The starting design is an 86-residue minibinder that rests its second and third helices against a largely helical surface of a tetratricopeptide repeat-containing protein from Streptomyces.

Target sequence: MYRALAVARAHAGGGGHAETLRARHGLGVSLGRLGRWEDALTEAREVWGLRCRTLGDEHPDTLVSRREIAVALGWLGRWEEALGEYRPVRESRERVLGAAHPATRTSRNDEAHCLEQLGRRAEAAELHRAGAELDDGAR

Starting design: LEEARRAQKGMSAAELKAVIKALKREISALADQVLALLKKENGDQKLIDELLAEIKYLQAESYIYEEAYFQRLGMPRDKNGYYNFD

The predicted pose of the binder on its target:
């Protein structure tokens, strides 16, 4: 049963550099789901570096990879480092997608959560307030 | 993945937990192989891609059984889409 679709999976992994990076991103996610957050962090950093060079720093896929670095850092309890990755992602998404875009809202919430973990509640509250105003204005 | 969606309907929570653990062990072993290959300068890229595809499939399968397991227990996913399994 587990192997019934192995043929379809095999052809999906045979593509060029971009397809391999998409698969390696998936490996990082799988490592996180296994609780192997140090390995997930290492893989996410590798994929992010490669995507920066091939797609550019603000490409949507590059920003997804950077966010995965921050997620792994958070699970490892390294919140100051996680903030150092979450904040640039939110800033880039605001420039590229706009402040009201769903992905930007996700990043704003990520950054606020990180600030709360660091005890920086006033900064987190300001992010939440800005998000609420954008929701009202976007109507 | 259709087979997993059908199979889970007839499984107890204990049976689901056992299948999930077996899948996670297999994924972990495959991940170890990929990570070792990635450290080599001359790593077999075709093998790496094949193992990555297998991991992707097994993770999708595991997700189906995880959904069923936690629904039987009445436990929601956390905000990042993860279950506290283990």
């Amino acid at each position: 049963m587990y192997r019934a679709l192995a043929v379809a999976r095999a052809h999906a992994g045979g593509g060029g550099h971009a397809e391999t990076l998409r698969a390696r991103h998936g490996l990082g996610v799988s490592l996180g789901r296994l609780g192997r957050w140090e390995d997930a962090l290492t893989e996410a950093r590798e994929v992010w570096g490669l995507r920066c060079r091939t797609l550019g720093d603000e490409h949507p896929d590059t920003l997804v990879s950077r966010r995965e670095i921050a997620v792994a850092l958070g699970w490892l309890g390294r919140w100051e480092e996680a903030l150092g990755e979450y904040r640039p992602v939110r800033e880039s998404r605001e420039r590229v997608l706009g402040a009201a875009h769903p992905a930007t809202r996700t990043s704003r919430n990520d950054e606020a959560h990180c600030l709360e973990q660091l005890g920086r509640r006033a900064e987190a509250a300001e992010l939440h307030r800005a998000g609420a105003e954008l929701d009202d204005g976007a109507r | 993945l259709e087979e997993a969606r059908r199979a889970q309907k007839g499984m107890s929570a204990a049976e689901l937990k056992a299948v999930i653990k077996a899948l996670k062990r297999e994924i972990s072993a495959l991940a170890d192989q990929v990570l070792a290959l990635l450290k080599k300068e001359n790593g077999d890229q075709k093998l790496i891609d094949e193992l990555l595809a297998e991991i992707k499939y097994l993770q999708a399968e595991s997700y189906i059984y995880e959904e069923a397991y936690f629904q039987r227990l009445g436990m929601p996913r956390d905000k990042n889409g993860y279950y506290n399994f283990d």

On the binder's second helix, Lys24, Val34, Leu35 and Leu38 lie against target Leu34, Leu27, Asp39 and Arg24, respectively, while Ser28 hydrogen-bonds to target Arg36 and Asp32 forms a salt bridge with it. On the third helix, Asp49 hydrogen-bonds to target Thr20, Leu52 covers target Ala23 and Leu27, and Gln59 meets target Arg33. Tyr82, in a binder loop, leans on target Arg33 and Trp37.

All structures and effects on binding described here come from computation, not measurement. Each step alters the parent sequence, meaning the best design up to that point.

The first step, E66Q, is predicted to weaken binding. Glu66, on the binder's third helix, grazes target Arg33, whereas the glutamine has no lasting contact and the binder shifts. Since the two side chains are similar in size, the loss of attraction to the arginine is the likely cause. The glutamate is retained.

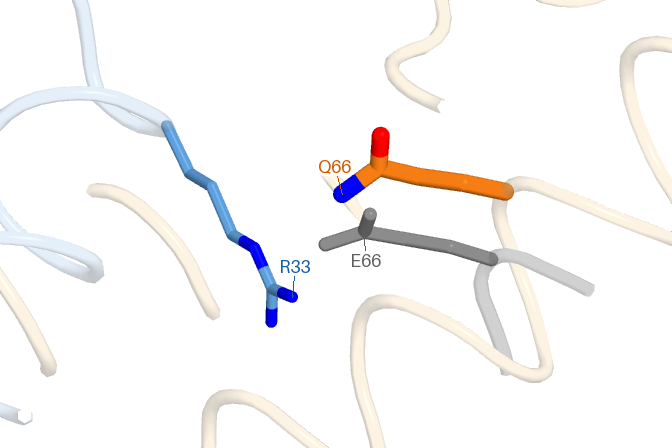
E66Q beside target Arg33, with the old side chain in gray, the new one in orange and the target in blue. Throughout, dashed lines are the polar contacts of just the one model drawn; the discussion ignores those that don't recur across predictions.

K79N is predicted to be tolerated, without gain. This binder loop lysine only brushes target His113, and the asparagine makes no consistent contact, so that marginal interaction appears to contribute little. The parent sequence stays as it is.

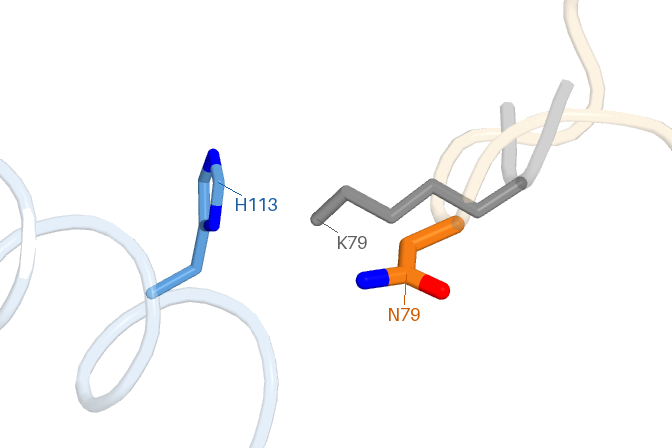
K79N with target His113.

Together, A31Y and K79H are strongly disfavored by the calculation and are dropped. Binder Ala31, on the second helix, lies just within reach of target Leu27, Leu31 and Arg36, where a tyrosine ring may not fit. The variant cannot be placed reliably on the target, however, and any crowding cannot be separated from the effect of the loop histidine.

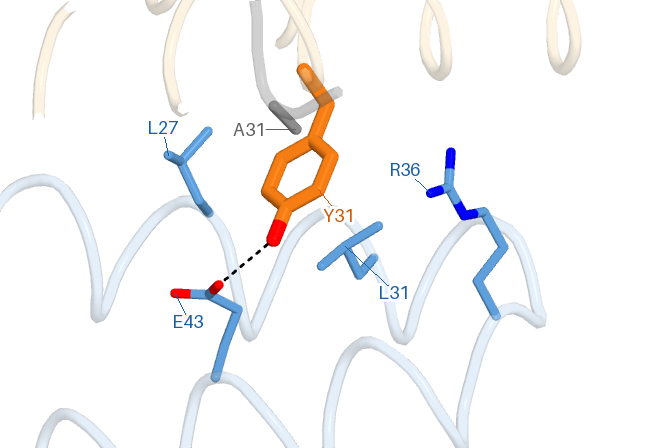
A31Y among target Leu27, Leu31, Arg36 and Glu43.

The pair E3Y and A31M is predicted to be severely damaging, again leaving no dependable bound arrangement. Glu3, on the binder's first helix, has no regular partner on the target. Suspicion therefore falls on binder position 31, where even a flexible methionine may be too large, although neither step isolates that position. Both changes are discarded.

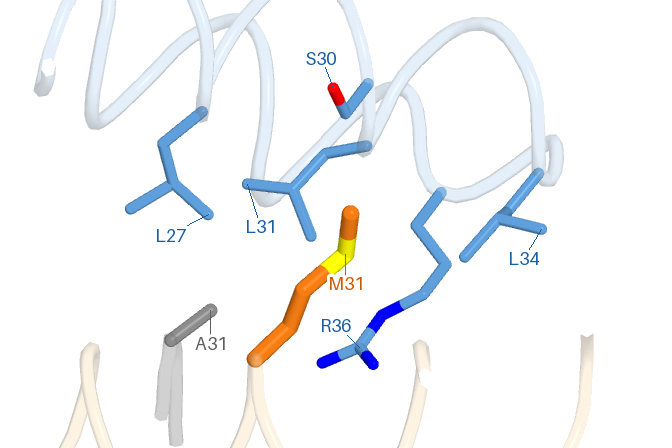
A31M among target Leu27, Ser30, Leu31, Leu34 and Arg36.

G43R is predicted to strengthen binding and enters the parent sequence. The binder loop glycine has no persistent target contact, and the arginine sits near target Arg24, where like charges would ordinarily repel. Elsewhere, binder Tyr63 comes to rest on target Arg33, while binder Asp49 loses its hydrogen bond to target Thr20. The arginine's own contacts do not explain the gain, which may be indirect.

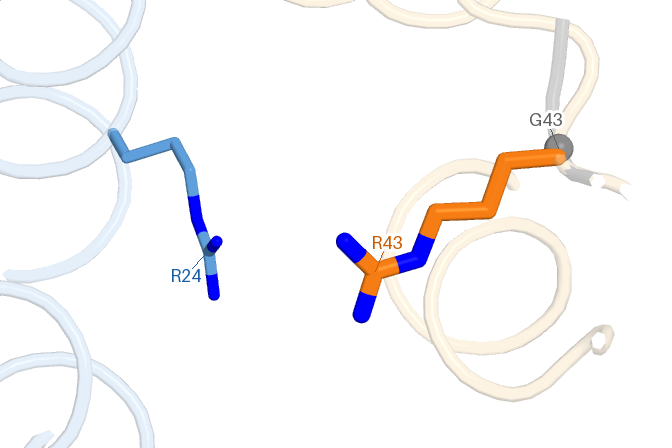
G43R near target Arg24.

Combining L35N with L52F is predicted to weaken binding greatly, and neither is kept. In the parent sequence, Leu35 lies against target Leu31 and Asp39, and Leu52 against target Ala23 and Leu27; the variant yields no trustworthy complex. Asparagine offers less nonpolar surface, and phenylalanine is bulkier and more rigid than leucine, so either could upset the fit of the two helices.

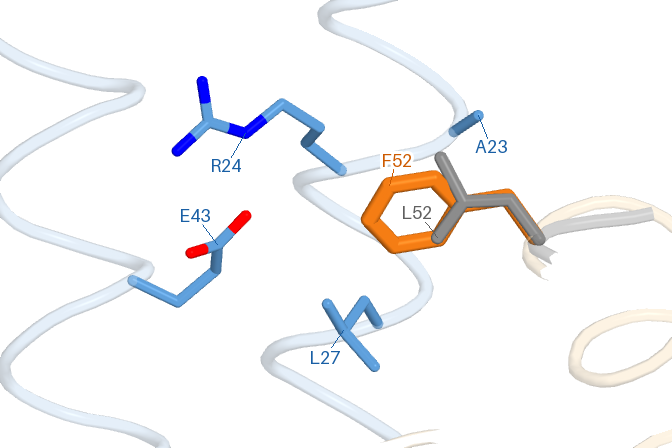
L52F, with the variant laid onto the earlier design's pose, beside target Ala23, Arg24, Leu27 and Glu43.

K24N with K56A is favored by the calculation, and both are carried forward. Binder Asn24 rests on target Leu34 as the lysine did, and position 56, on the binder's third helix, has no stable target contact either way. The binder resettles, restoring the hydrogen bond from its Asp49 to target Thr20 and adding one from its Gln59 to target Ser30. Shedding positive charge may suit this arginine-rich surface, but neither change can be credited alone.

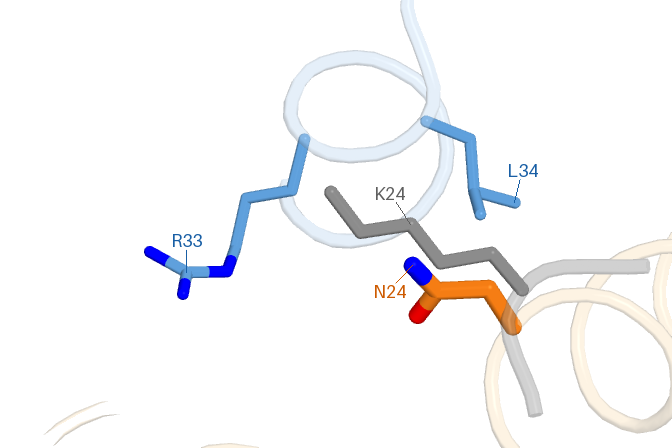
K24N beside target Arg33 and Leu34.

E54R and Y57F, made together, are predicted to leave binding about the same. Both lie on the binder's third helix, and neither engages the target consistently before or after. That probably explains why a charge reversal and a lost hydroxyl matter so little, even though the binder moves. The parent sequence is unchanged.

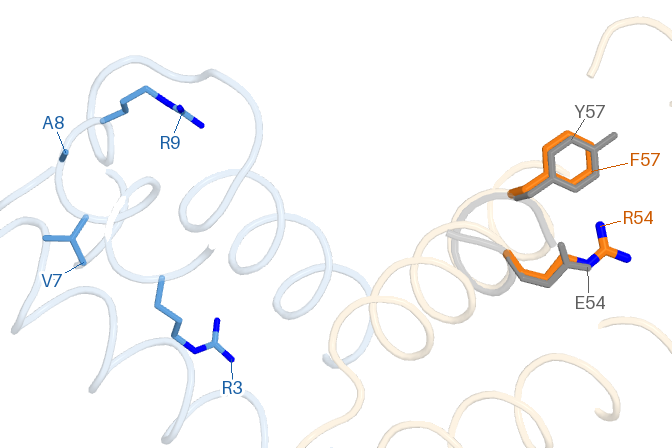
E54R and Y57F with target Arg3, Val7, Ala8 and Arg9.

L52E is predicted to be highly damaging. The binder's leucine spans target Ala23 and Leu27, but the glutamate keeps only the alanine contact. The binder shifts, and its Asp49 and Gln59 lose their hydrogen bonds, while its Leu35 gains a contact with target Glu43. A carboxylate seems poorly suited to this nonpolar patch, where it would give up water with little compensation. The leucine stays.

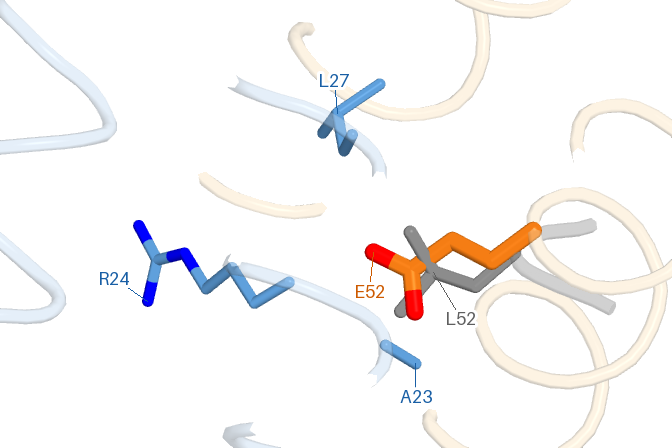
L52E with target Ala23, Arg24 and Leu27.

For I27Y, the prediction is much weaker binding. Ile27, on the binder's second helix, skims target Ser30 and Leu34, and the tyrosine presses more fully against both as the binder changes position. More contact is thus no guarantee of a better fit, and the ring may be displacing the helix. The change is not adopted.

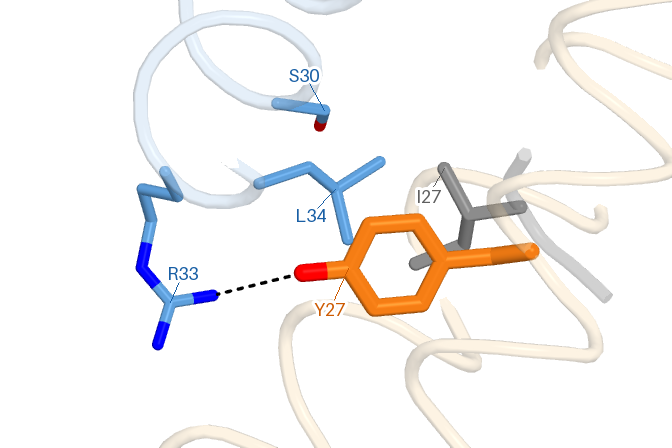
I27Y beside target Ser30, Arg33 and Leu34.

S28E comes out neutral in the calculation. The binder's serine hydrogen-bonds to target Arg36, partly through backbone, whereas the glutamate forms a salt bridge with that arginine and lies against it and target Leu34 in a shifted complex. One polar interaction apparently replaces another of similar worth, and the parent sequence keeps serine.

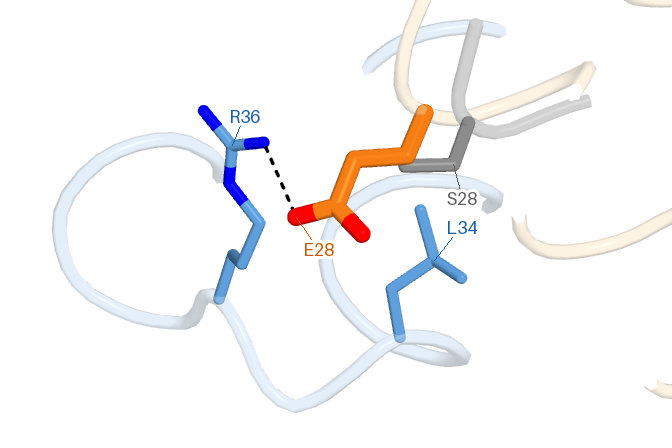
S28E with target Leu34 and Arg36.

R77Y is predicted to be advantageous and joins the parent sequence. The binder loop arginine has no settled target contact, and the tyrosine only grazes target Arg33. As the binder repositions, however, its Lys79 and Gly81 gain backbone hydrogen bonds to target Arg33, and its Leu52 reaches target Arg24. Removing a positive charge plausibly lets the loop approach target Arg33 more closely.

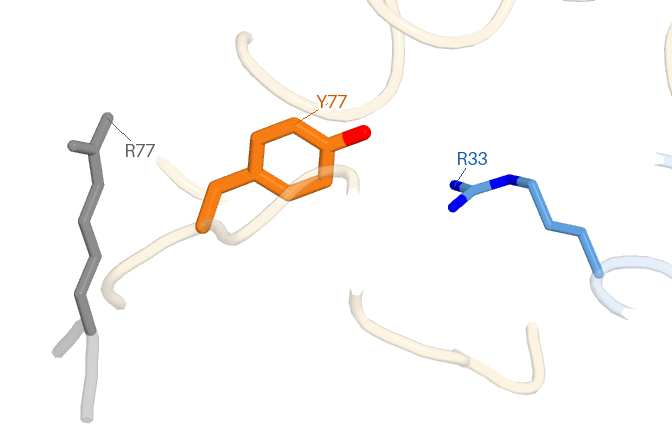
R77Y beside target Arg33, with the old binder laid onto the new pose.

With D32A, binding is predicted to weaken. Alanine cannot make the salt bridge between binder Asp32 and target Arg36, and it finds no substitute contact. This charge pair appears to help secure the second helix, and the aspartate remains.

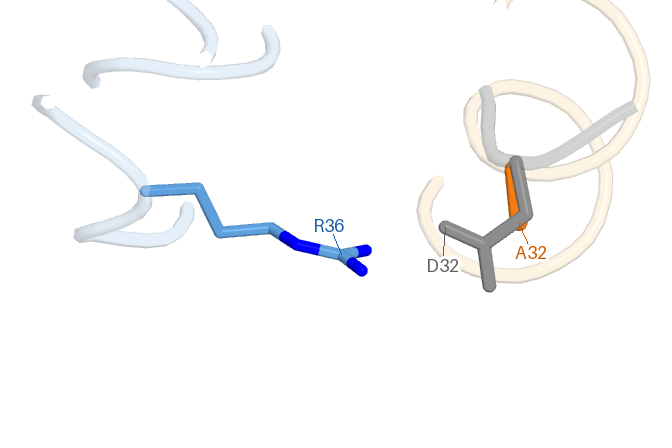
D32A with target Arg36.

V34K and E50V together are heavily disfavored by the calculation and are set aside. Binder Val34 sits on target Leu27 and binder Glu50 on target Ala8, but the variant has no reliable placement. A charged lysine facing a leucine, near target Arg24, is a plausible cause, though the new valine on the third helix may also contribute.

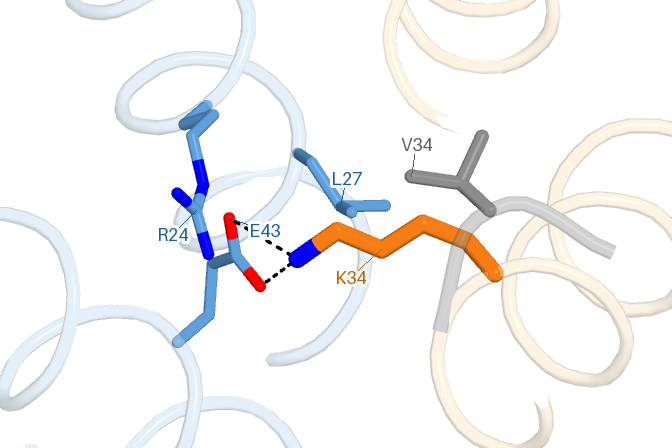
V34K among target Arg24, Leu27 and Glu43.

Q45N paired with Y82Q is predicted to be tolerated, and the parent sequence stands. On the binder's third helix, Asn45 gives up the glutamine's faint contacts with target Gly13, Gly14 and Thr20. Binder Tyr82 lies against target Gly32, Arg33, Trp37 and Trp75; its replacement keeps the tryptophan contacts and hydrogen-bonds to the backbone of target Gly32 and Arg33. These bonds may offset the missing ring and the loss of binder Gly81's backbone bond to target Arg33.

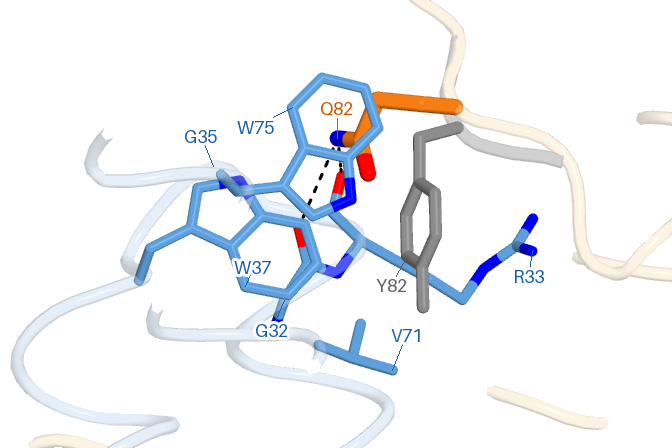
Y82Q among target Gly32, Arg33, Gly35, Trp37, Val71 and Trp75.

D49N makes little difference to predicted binding and is not carried forward. The binder's hydrogen bond to target Thr20 gives way to glancing contacts with target Ala12 and Thr20, while binder Ala53 settles against target His11. Either the bond is worth little or the new contact compensates for it.

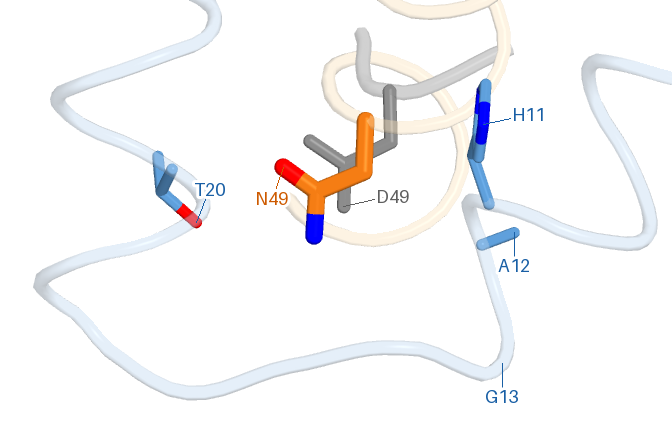
D49N with target His11, Ala12, Gly13 and Thr20.

E50G is neither favored nor disfavored by the calculation. Binder Glu50 rests on target Ala8, and glycine loses that contact while also being a poorer helix former. The contact therefore seems peripheral, which adds to the suspicion that V34K drove the outcome of the earlier pair. The parent sequence keeps glutamate.

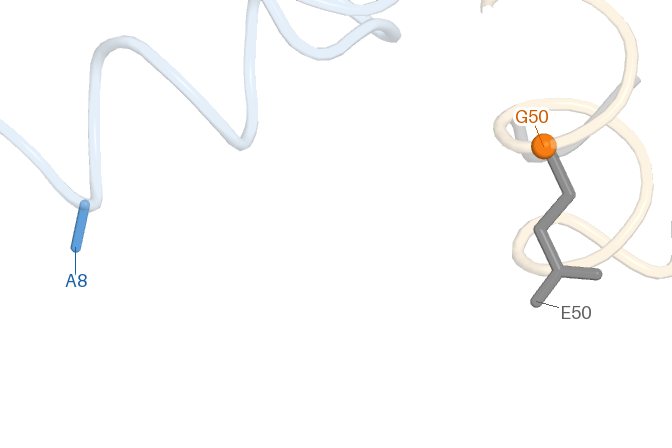
E50G beside target Ala8.

The best design overall carries K24N, G43R, K56A and R77Y. It is predicted to bind far better than the starting design, and its interface is modelled with confidence.

Final design: LEEARRAQKGMSAAELKAVIKALNREISALADQVLALLKKENRDQKLIDELLAEIAYLQAESYIYEEAYFQRLGMPYDKNGYYNFD

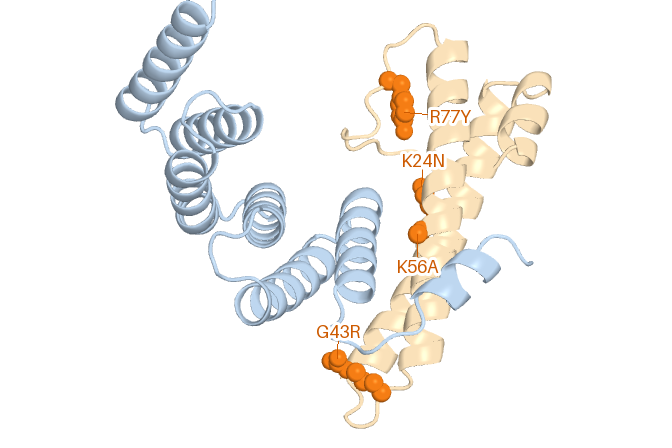
The whole final complex, with the target in pale blue, the binder in pale orange and the side chains that differ from the start as orange spheres.

Against this target, the predictions favor a binder that lays aliphatic side chains over target Ala23, Leu27 and Leu31. Binder Leu52 is the clearest case, and the evidence for its neighbors Val34 and Leu35 comes from paired changes. Charged or polar replacements in this patch are best avoided, as is added bulk at binder Ile27 and probably Ala31.

Around that patch, the predictions favor acidic or hydrogen-bonding partners for the target's arginines. Target Arg36 is served by binder Asp32, with either serine or glutamate at binder position 28. Target Arg33 is held in the final design by a salt bridge from binder Glu66, by the binder's Tyr63 and Tyr82, and by backbone bonds from its Lys79 and Gly81. Neutralizing binder Asp32 or Glu66 is disfavored, whereas binder positions 49, 50 and 82 allow some latitude. The favored changes mostly remove positive charge and seem to act by resettling the binder, although G43R shows that charge alone is not a sufficient guide.